Designing a nanobody against ribonuclease VapC

The starting design is a nanobody (VHH) that rests all three of its CDR loops on a patch of helices and loops of ribonuclease VapC from Actinomycetes. The structures and binding effects described here are inferred by computation, and none has been measured.

Target sequence: MIIADTNVVSELFKPTPDPRVIAWLENASDVTITAVTVGEIWAGIENLPDGRRKTGLRELAEDLFSEFGAEIQDYDFAAAHIYGQIVSARRRLGRPIGYADAQIASICAANGWPVATRNVKDFTDIGIEVINPWDG

Starting nanobody: QLQLVETGGGLVKPGGSLRLSCVVSGFTNPFYTLAWVRQAPGKELEWVSDIGIYSGSTYYADSVKGRFTISTDNAKNTLYLQMSSLKPEDTAVYYCARRLLGRKGRYDYWGQGTQVTVSS

A model of the two together, with the target as the first chain:
Amino acid sequence: MIIADTNVVSELFKPTPDPRVIAWLENASDVTITAVTVGEIWAGIENLPDGRRKTGLRELAEDLFSEFGAEIQDYDFAAAHIYGQIVSARRRLGRPIGYADAQIASICAANGWPVATRNVKDFTDIGIEVINPWDG
Amino acid sequence: QLQLVETGGGLVKPGGSLRLSCVVSGFTNPFYTLAWVRQAPGKELEWVSDIGIYSGSTYYADSVKGRFTISTDNAKNTLYLQMSSLKPEDTAVYYCARRLLGRKGRYDYWGQGTQVTVSS
């Protein structure tokens, strides 16, 4: 499996998603997302003013997340153990990793799976393969 | 509910042409791929062509490349397969199928199929 990072998933919610990212997703065999990303997307939607746009984005999110279904990856006990290793290693290198990115990276590492992201630097030196759908 | 309904099949002589249609209903998001998949008598399913609905990217099996053209009319929610230079080996039931992002080679919805017969 490949884990799509929040910025890849967020592309689907933009008014004009980048066709390179959509084409990459269309041609990928085994892509899923994390519950961390699900939470970030819902938070972004719920912060919008009430109205047609917010309602439309809710409907899109419900459809997309239901389509991933049981393949959505939780931040579980095994990932949590690896989280400390990742955060500590990045801090020692002087390149701290953000909270959500560290959780997503931990899920990838626990499964031995790549992460797909625009922000390659956020995931370097962690021991996971990094893919950039924008590189095409 | 999401539905796929194929039409346009029939009997045609070798070298002839047909256009298949697939009307799609119940869609709520634009992020999926539509495909044509066929099954000849006594054979396994064979992927023919697909199109990414948002990206517009098209792909073809080598056996049909240059003879078949996949397209969509999003205003009518319709997928097309224009078939030219038809051969007896193109005889099959042709299915319209949907797959989701990140699920290449896995289809979650299928139409009932339309029969294409190419014979003298």
């Amino acid at each position: 499996m490949i884990i799509a990072d929040t910025n890849v998933v967020s592309e689907l919610f933009k008014p004009t998603p980048d066709p390179r990212v959509i084409a990459w997703l269309e041609n990928a065999s085994d892509v899923t997302i994390t519950a961390v990303t699900v939470g970030e997307i819902w938070a972004g939607i719920e912060n919008l003013p009430d109205g047609r746009r917010k309602t439309g984005l809710r409907e899109l999110a419900e459809d997309l997340f239901s389509e991933f279904g049981a393949e959505i990856q939780d931040y579980d006990f095994a990932a949590a153990h690896i989280y400390g290793q990742i955060v500590s290693a990045r801090r020692r290198l002087g390149r701290p990793i953000g909270y959500a990115d560290a959780q997503i990276a931990s899920i990838c590492a626990a499964n031995g799976w790549p992460v797909a992201t625009r922000n390659v630097k956020d995931f370097t030196d962690i021991g996971i393969e990094v893919i950039n759908p924008w590189d095409g | 509910q999401l539905q796929l309904v194929e039409t346009g099949g029939g009997l045609v002589k070798p070298g002839g042409s047909l256009r298949l249609s697939c009307v799609v209903s119940g869609f709520t998001n634009p992020f999926y791929t539509l495909a044509w998949v066929r099954q000849a008598p006594g054979k396994e399913l064979e992927w023919v062509s697909d199109i990414g609905i948002y990206s517009g990217s098209t792909y073809y099996a080598d056996s049909v490349k240059g003879r078949f053209t996949i397209s969509t009319d999003n205003a009518k929610n319709t997928l097309y397969l224009q078939m030219s230079s038809l051969k007896p080996e193109d005889t099959a039931v042709y299915y319209c199928a949907r797959r989701l992002l990140g699920r290449k080679g896995r289809y979650d919805y299928w139409g009932q199929g339309t029969q294409v017969t190419v014979s003298s």

Numbering runs sequentially along each chain, with no antibody scheme. In the binder's CDR1, Phe31 lies against target Leu12, Pro17, Ile22 and Leu60. In CDR2, Tyr54 covers target Pro17 and Ile22, and Ser55 hydrogen-bonds to target Glu26. CDR3 pairs its backbone, from Gly102 to Lys104, with the target's between Leu25 and Val31, while its Arg98 and Arg103 form salt bridges with target Glu67 and Glu71, respectively.

Every mutation is in the binder. Each variant is built on and compared with the reference, the best design so far, which at first is the starting design.

1. Q: What does S57K/G102F do? A: The modelled interaction gets weaker, and the reference stands. Gly102 makes backbone hydrogen bonds with target Leu25, Asp30 and Val31, which Phe102 trades for nonpolar contact with Val31 and Phe68. Position 57 only grazes the target as either Ser or Lys. The lost backbone pairing is a plausible cause, though this variant cannot separate the two mutations.

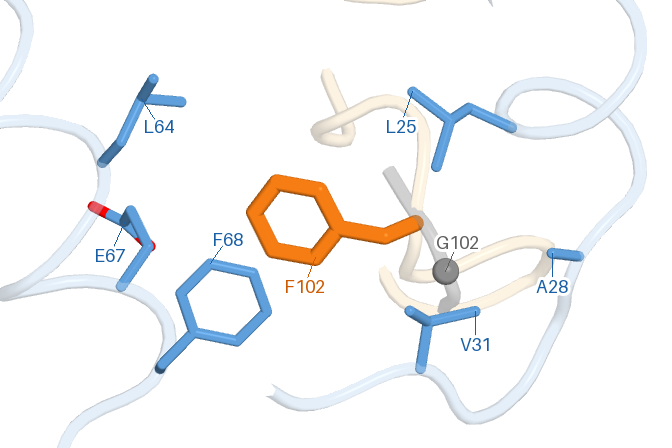
G102F, with the old side chain in gray, the new one in orange and target residues, including Leu25, Val31 and Phe68, in blue. In every panel, a dashed line is a polar contact in that particular model; some don't hold up in repeat predictions, and the text doesn't count them.

2. Q: How does G52Q, in CDR2, fare? A: The modelled interaction stays about the same, so the mutation is not kept. Gln52 rests against target Glu26, which glycine hardly reaches. Elsewhere, binder Tyr54 loses its hydrogen bond to the backbone of target Pro17, and binder Leu101 leaves target Leu12. Gain and losses may cancel.

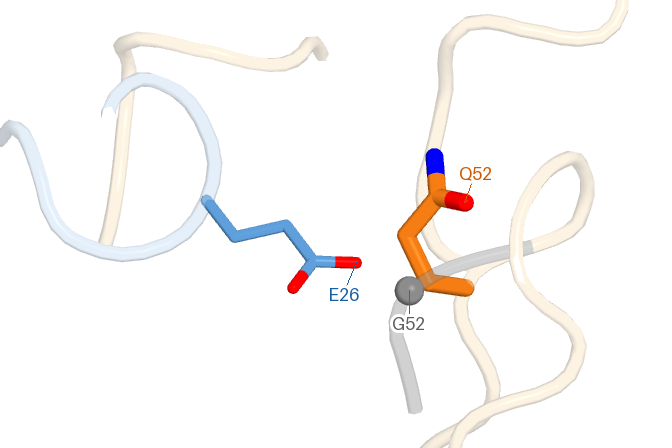
G52Q beside target Glu26.

3. Q: What follows from L101F, in CDR3? A: The modelled interaction gets stronger, and this variant becomes the reference. Leu101 touches target Leu12, Leu25 and Glu26; Phe101 keeps Leu25 and Glu26 but exchanges Leu12 for Ile22. The hydrogen bond from binder Tyr54 to target Pro17 disappears. The ring may fit this largely nonpolar surface better than leucine does, although the contacts alone do not establish why.

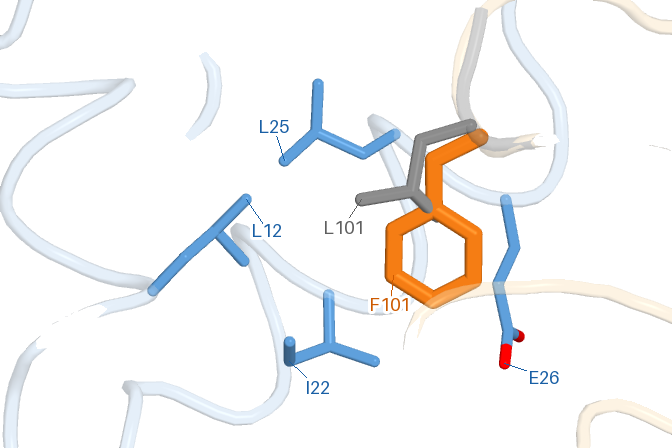
L101F among target Leu12, Ile22, Leu25 and Glu26.

4. Q: What does G102F do by itself? A: It weakens the modelled interaction and is dropped. Phe102 adds contact with target Val31, Leu64 and Phe68 and retains the backbone hydrogen bonds to Leu25 and Val31, but loses the one to Asp30. Glycine, having no side chain, probably lets the two backbones fit together in a way that extra nonpolar contact cannot replace.

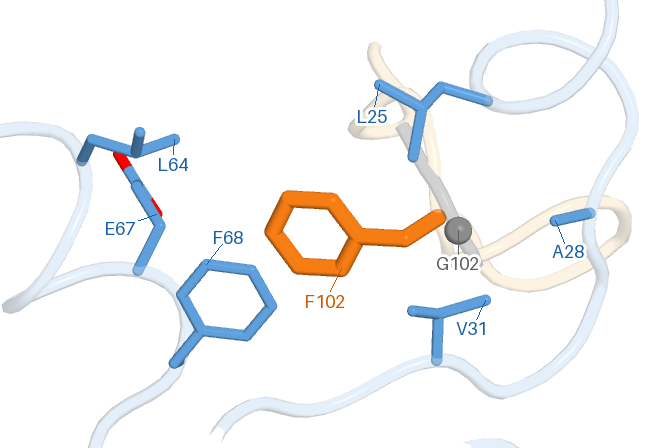
G102F with target Leu25, Val31, Leu64 and Phe68.

5. Q: Does R106K, an exchange of positive side chains, matter? A: The modelled interaction is essentially unchanged, and Arg106 stays. Arginine forms salt bridges with target Asp30 and Glu71, whereas lysine reaches only Asp30. The bridge from this position to Glu71 therefore seems dispensable, perhaps because binder Arg103 also pairs with that glutamate.

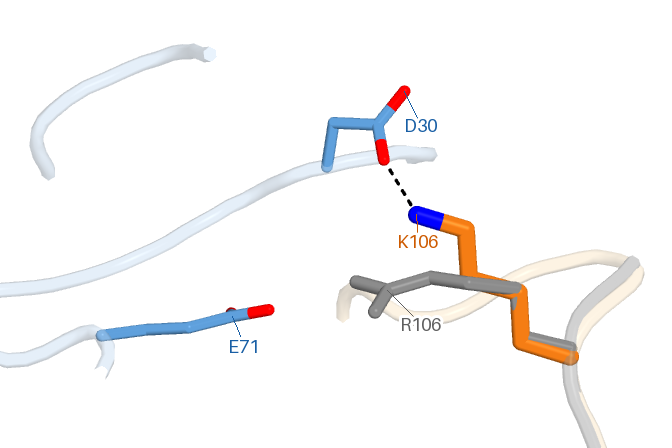
R106K near target Asp30 and Glu71.

6. Q: What about T28Y, in CDR1? A: There is little change in the modelled interaction, and the reference keeps Thr28. Its hydrogen bond to target Asp63 gives way to a glancing contact from tyrosine. That bond may be worth little, as is common where water can take a partner's place.

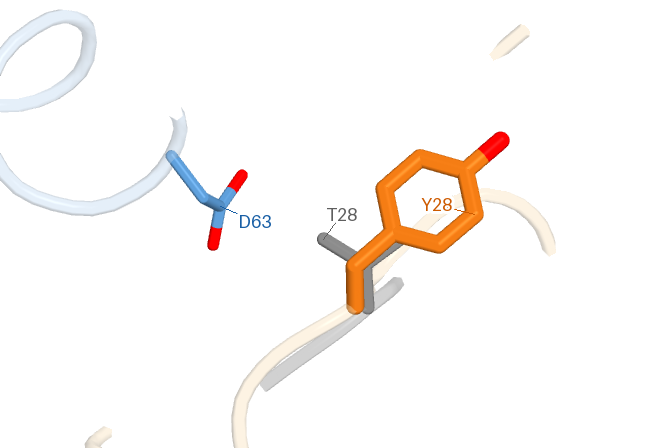
T28Y next to target Asp63.

7. Q: How does the design respond to N29H/S57T? A: The modelled interaction strengthens, and both mutations enter the reference. Asn29 leans on target Leu60; His29 keeps that contact, extends to Leu64 and Glu67, and hydrogen-bonds to Glu67. Position 57 skims target Glu26 before and after. A ring that can both pack and hydrogen-bond plausibly suits this mixed nonpolar and acidic helix, but neither mutation is tested alone.

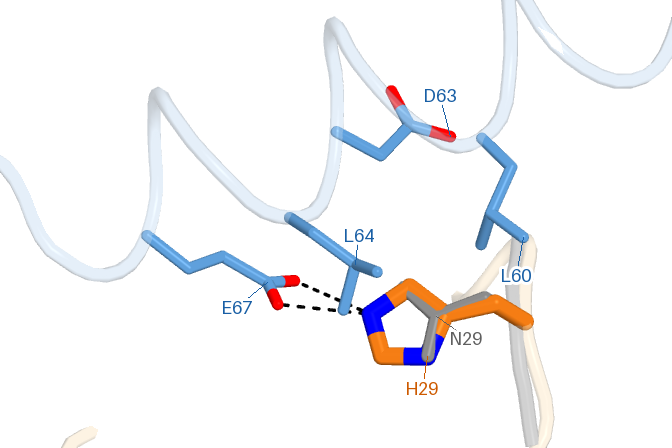
N29H against target Leu60, Asp63, Leu64 and Glu67.

8. Q: What is the effect of Y54A/R106H? A: The modelled interaction holds roughly level, and neither mutation is adopted. Ala54 gives up most of tyrosine's contact with target Pro17 and Ile22, and His106 loses the salt bridges to target Asp30 and Glu71. Binder His29 and Phe31 also leave target Leu60, with His29 gaining target Asp63. The contacts do not explain why these losses cost so little.

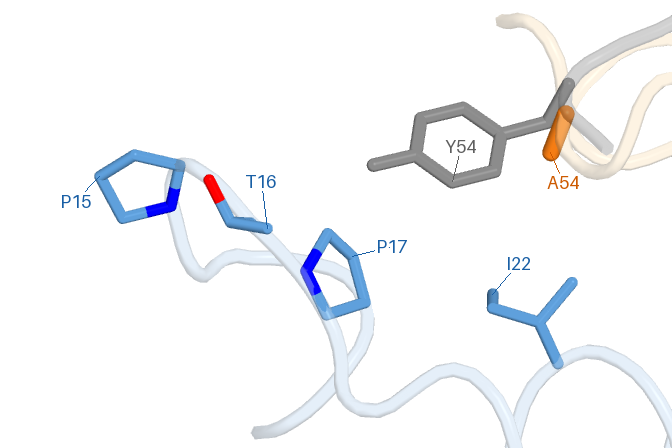
Y54A with target Pro15, Thr16, Pro17 and Ile22.

9. Q: Where does Y59F/R103E lead? A: The modelled interaction gets much weaker, so the pair is discarded. Arg103 has a salt bridge to target Glu71 and a backbone hydrogen bond with target Ala28. Glu103 loses both and sets a negative charge beside Glu71. Phe59, meanwhile, sits more closely against target Asn27 than tyrosine does. Charge repulsion is the likelier cause, though Y59F may contribute.

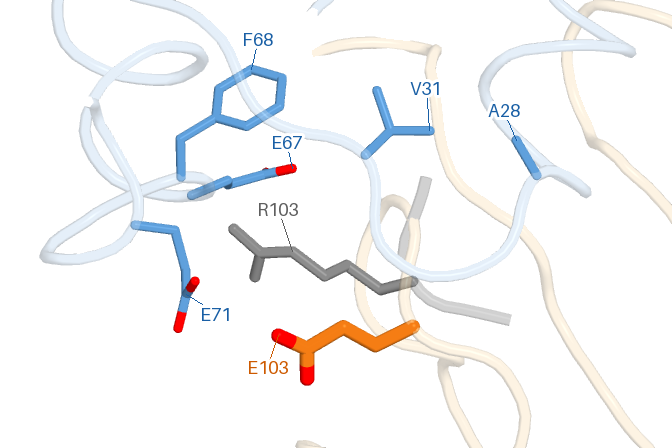
R103E with target Ala28, Glu67, Phe68 and Glu71.

10. Q: What happens with T57S/F101I? A: The modelled interaction is about as strong as before, and the reference is retained. Ser57 loses threonine's faint contact with target Glu26. Ile101 touches target Leu12 instead of Ile22 while keeping Leu25 and Glu26. These are the partners leucine had, so the list of neighbours alone cannot explain how side chains fare at binder position 101.

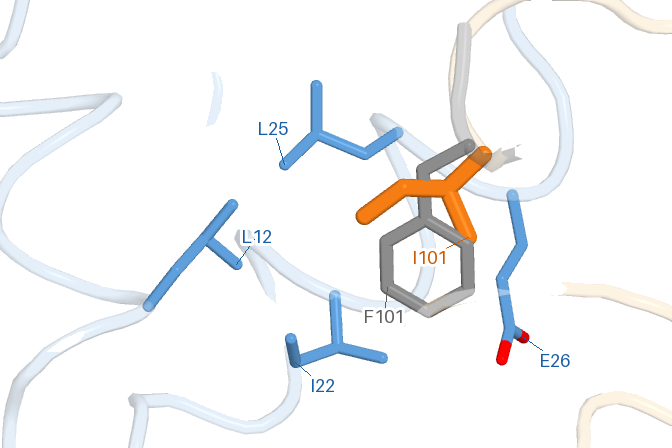
F101I among target Leu12, Ile22, Leu25 and Glu26.

11. Q: How does G102N fare? A: A far weaker modelled interaction results, and Gly102 remains. Asn102 loses the backbone hydrogen bonds with target Leu25, Asp30 and Val31 and merely brushes the target loop from Ala28 to Val31. Neighbouring binder Arg103 also loses its backbone bond to target Ala28. With both a polar and an aromatic replacement disfavored, this spot appears to need glycine's small size or backbone freedom.

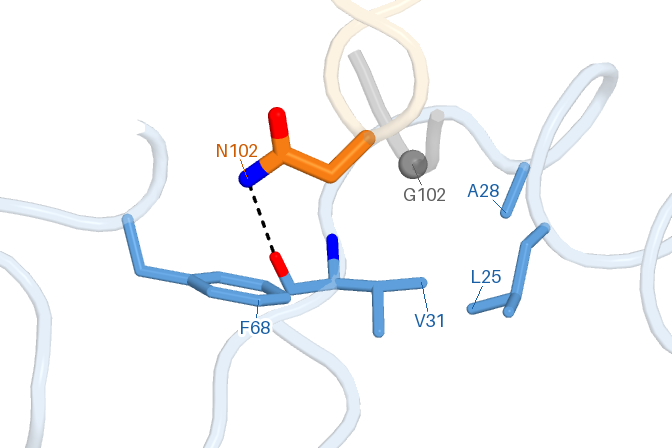
G102N with target Leu25, Ala28, Val31 and Phe68.

12. Q: What does L100V/R103I do to the interface? A: It makes the modelled interaction weaker and is not carried forward. The shorter Val100 loses leucine's contact with target Glu67. Ile103 forms neither arginine's salt bridge to target Glu71 nor its backbone bond to target Ala28. Either mutation could be responsible, but a milder loss than with Y59F/R103E fits the idea that removing this charge costs less than reversing it.

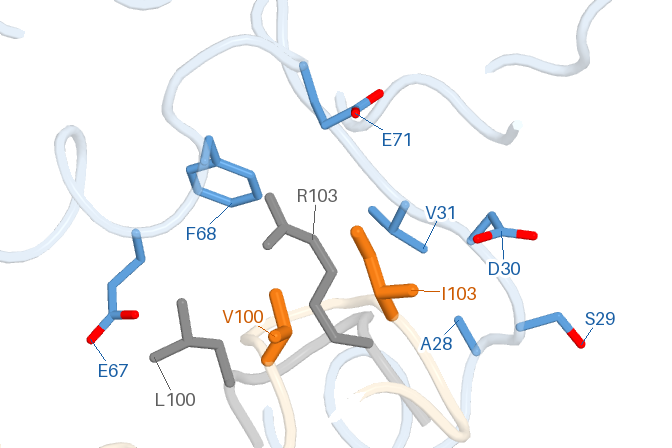
L100V/R103I with target Ala28, Asp30, Glu67 and Glu71.

13. Q: What comes of Y54R/S55H, in CDR2? A: The modelled interaction weakens sharply, leaving the reference in place. Arg54 stays on target Pro17 and hydrogen-bonds to the backbone of target Leu12 and Lys14, but leaves Ile22. His55 touches target Ile22 and loses serine's hydrogen bond to target Glu26. Since alanine was tolerated at 54 in another pair, the cause may be the lost serine bond or the difficulty of fitting these bulky newcomers.

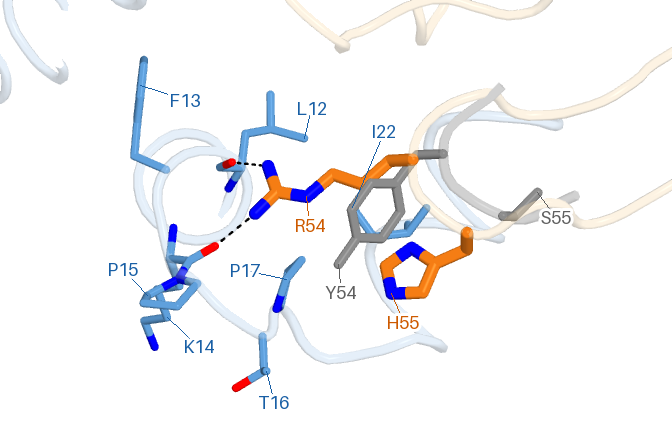
Y54R/S55H with target Leu12, Lys14, Pro17 and Ile22.

14. Q: What about L100Y? A: The modelled interaction gets weaker, so Leu100 stays. Leucine rests on target Glu67; tyrosine also reaches target Leu64 and Phe68 and hydrogen-bonds to the Leu64 backbone. However, binder His29 loses both its packing and its hydrogen bond with target Glu67. The larger ring seems to gain its contacts at a neighbour's expense.

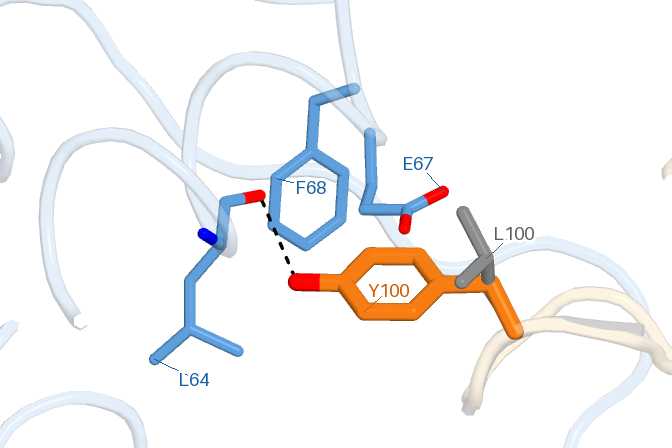
L100Y beside target Leu64, Glu67 and Phe68.

15. Q: How do the adjacent mutations F101L/G102F behave? A: They leave the modelled interaction much weaker and are set aside. Leu101 returns from target Ile22 to Leu12. Phe102 lies against target Leu12, Leu25, Val31 and Phe68, but of glycine's backbone bonds it keeps only that to Leu25. The result agrees with the single mutations, since it undoes the favorable L101F and adds the unfavorable G102F.

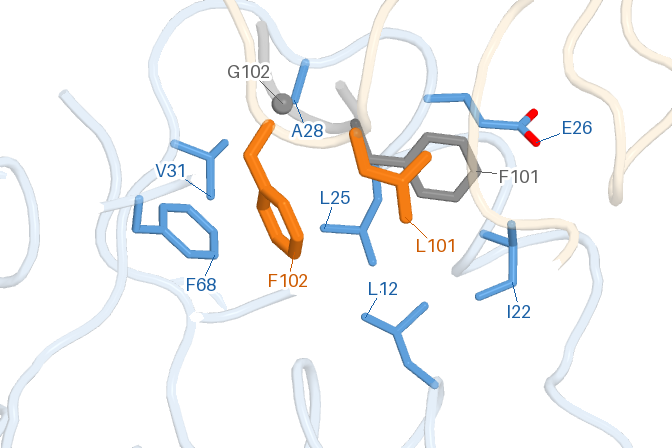
F101L/G102F with target Leu12, Ile22, Leu25, Val31 and Phe68.

16. Q: What is the result of Y54F/F101I? A: The modelled interaction scarcely moves, and the reference is unchanged. Phe54 covers target Pro17 and Ile22 as tyrosine does, suggesting that the hydroxyl adds little. Ile101 again swaps target Ile22 for Leu12, and again appears to be an acceptable substitute for phenylalanine.

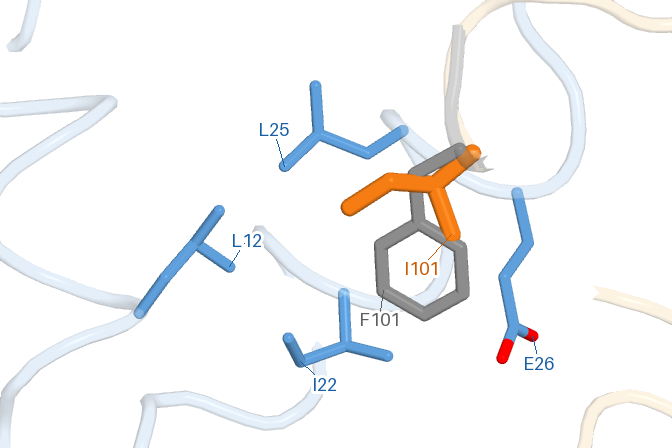
F101I with target Leu12, Ile22, Leu25 and Glu26.

17. Q: What does T33I/G52S do? A: The modelled interaction grows stronger, making this variant the reference. Thr33 and Gly52 hardly reach target Glu26, whereas Ile33 and Ser52 both sit against it and Ser52 adds a hydrogen bond. Elsewhere, binder His29 leaves target Leu60 and binder Phe31 leaves target Ile22. Enclosing the glutamate while giving it another polar partner may explain the gain, which belongs to the pair as a whole.

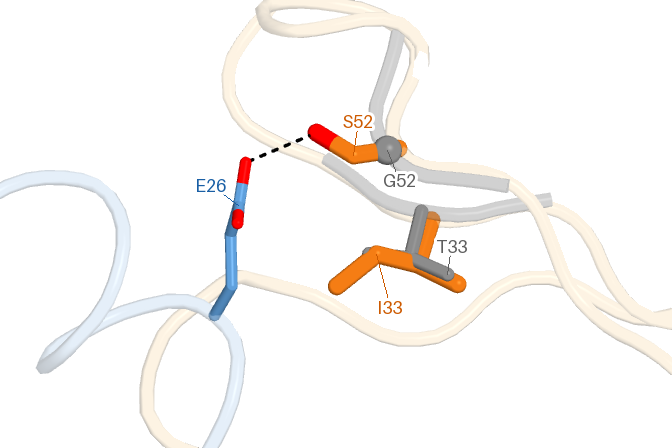
T33I/G52S around target Glu26.

The best design overall carries N29H/T33I/G52S/S57T/L101F. Its modelled interaction is much stronger than that of the starting design, and its interface is predicted with confidence.

Final nanobody: QLQLVETGGGLVKPGGSLRLSCVVSGFTHPFYILAWVRQAPGKELEWVSDISIYSGTTYYADSVKGRFTISTDNAKNTLYLQMSSLKPEDTAVYYCARRLFGRKGRYDYWGQGTQVTVSS

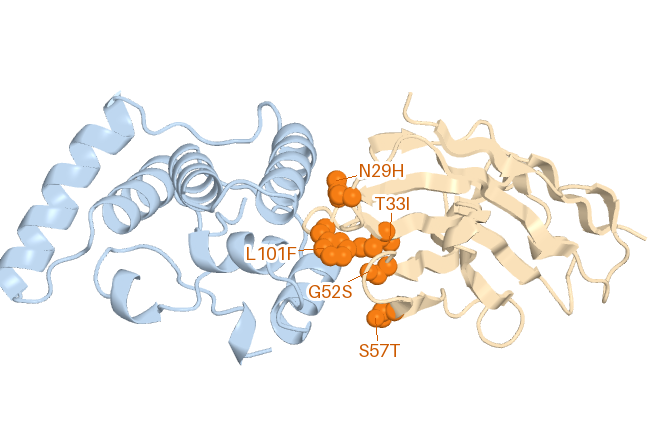
The whole final complex, with the target in pale blue, the binder in pale orange and the side chains that differ from the start as orange spheres.

For this target, the predictions favor a CDR3 that pairs its backbone closely with target Leu25, Ala28, Asp30 and Val31. Glycine at binder position 102 is the clearest preference. Beside it, they favor a hydrophobic residue at 101, with phenylalanine ahead of leucine and isoleucine apparently comparable to phenylalanine. They also favor leucine at 100 and, on the evidence of paired mutations, arginine at 103 facing target Glu71.

In the other loops, the favored design surrounds target Glu26 with nonpolar Ile33 and the small hydrogen-bond donors Ser52 and Ser55. It also sets His29, introduced together with Thr57, against target Leu64 and Glu67. Binder Phe31, Arg98, Arg99 and Lys104 contribute contacts but are never varied, while positions 28 and 106 tolerate the replacements tried, and 54 appears to accept alanine or phenylalanine.

The predictions argue against adding a side chain at binder position 102, placing a negative charge at 103, putting tyrosine at 100, or combining Arg54 with His55. Extra contact is usually a poor bargain here when it displaces the backbone pairing or the polar partners of target Glu26 and Glu67.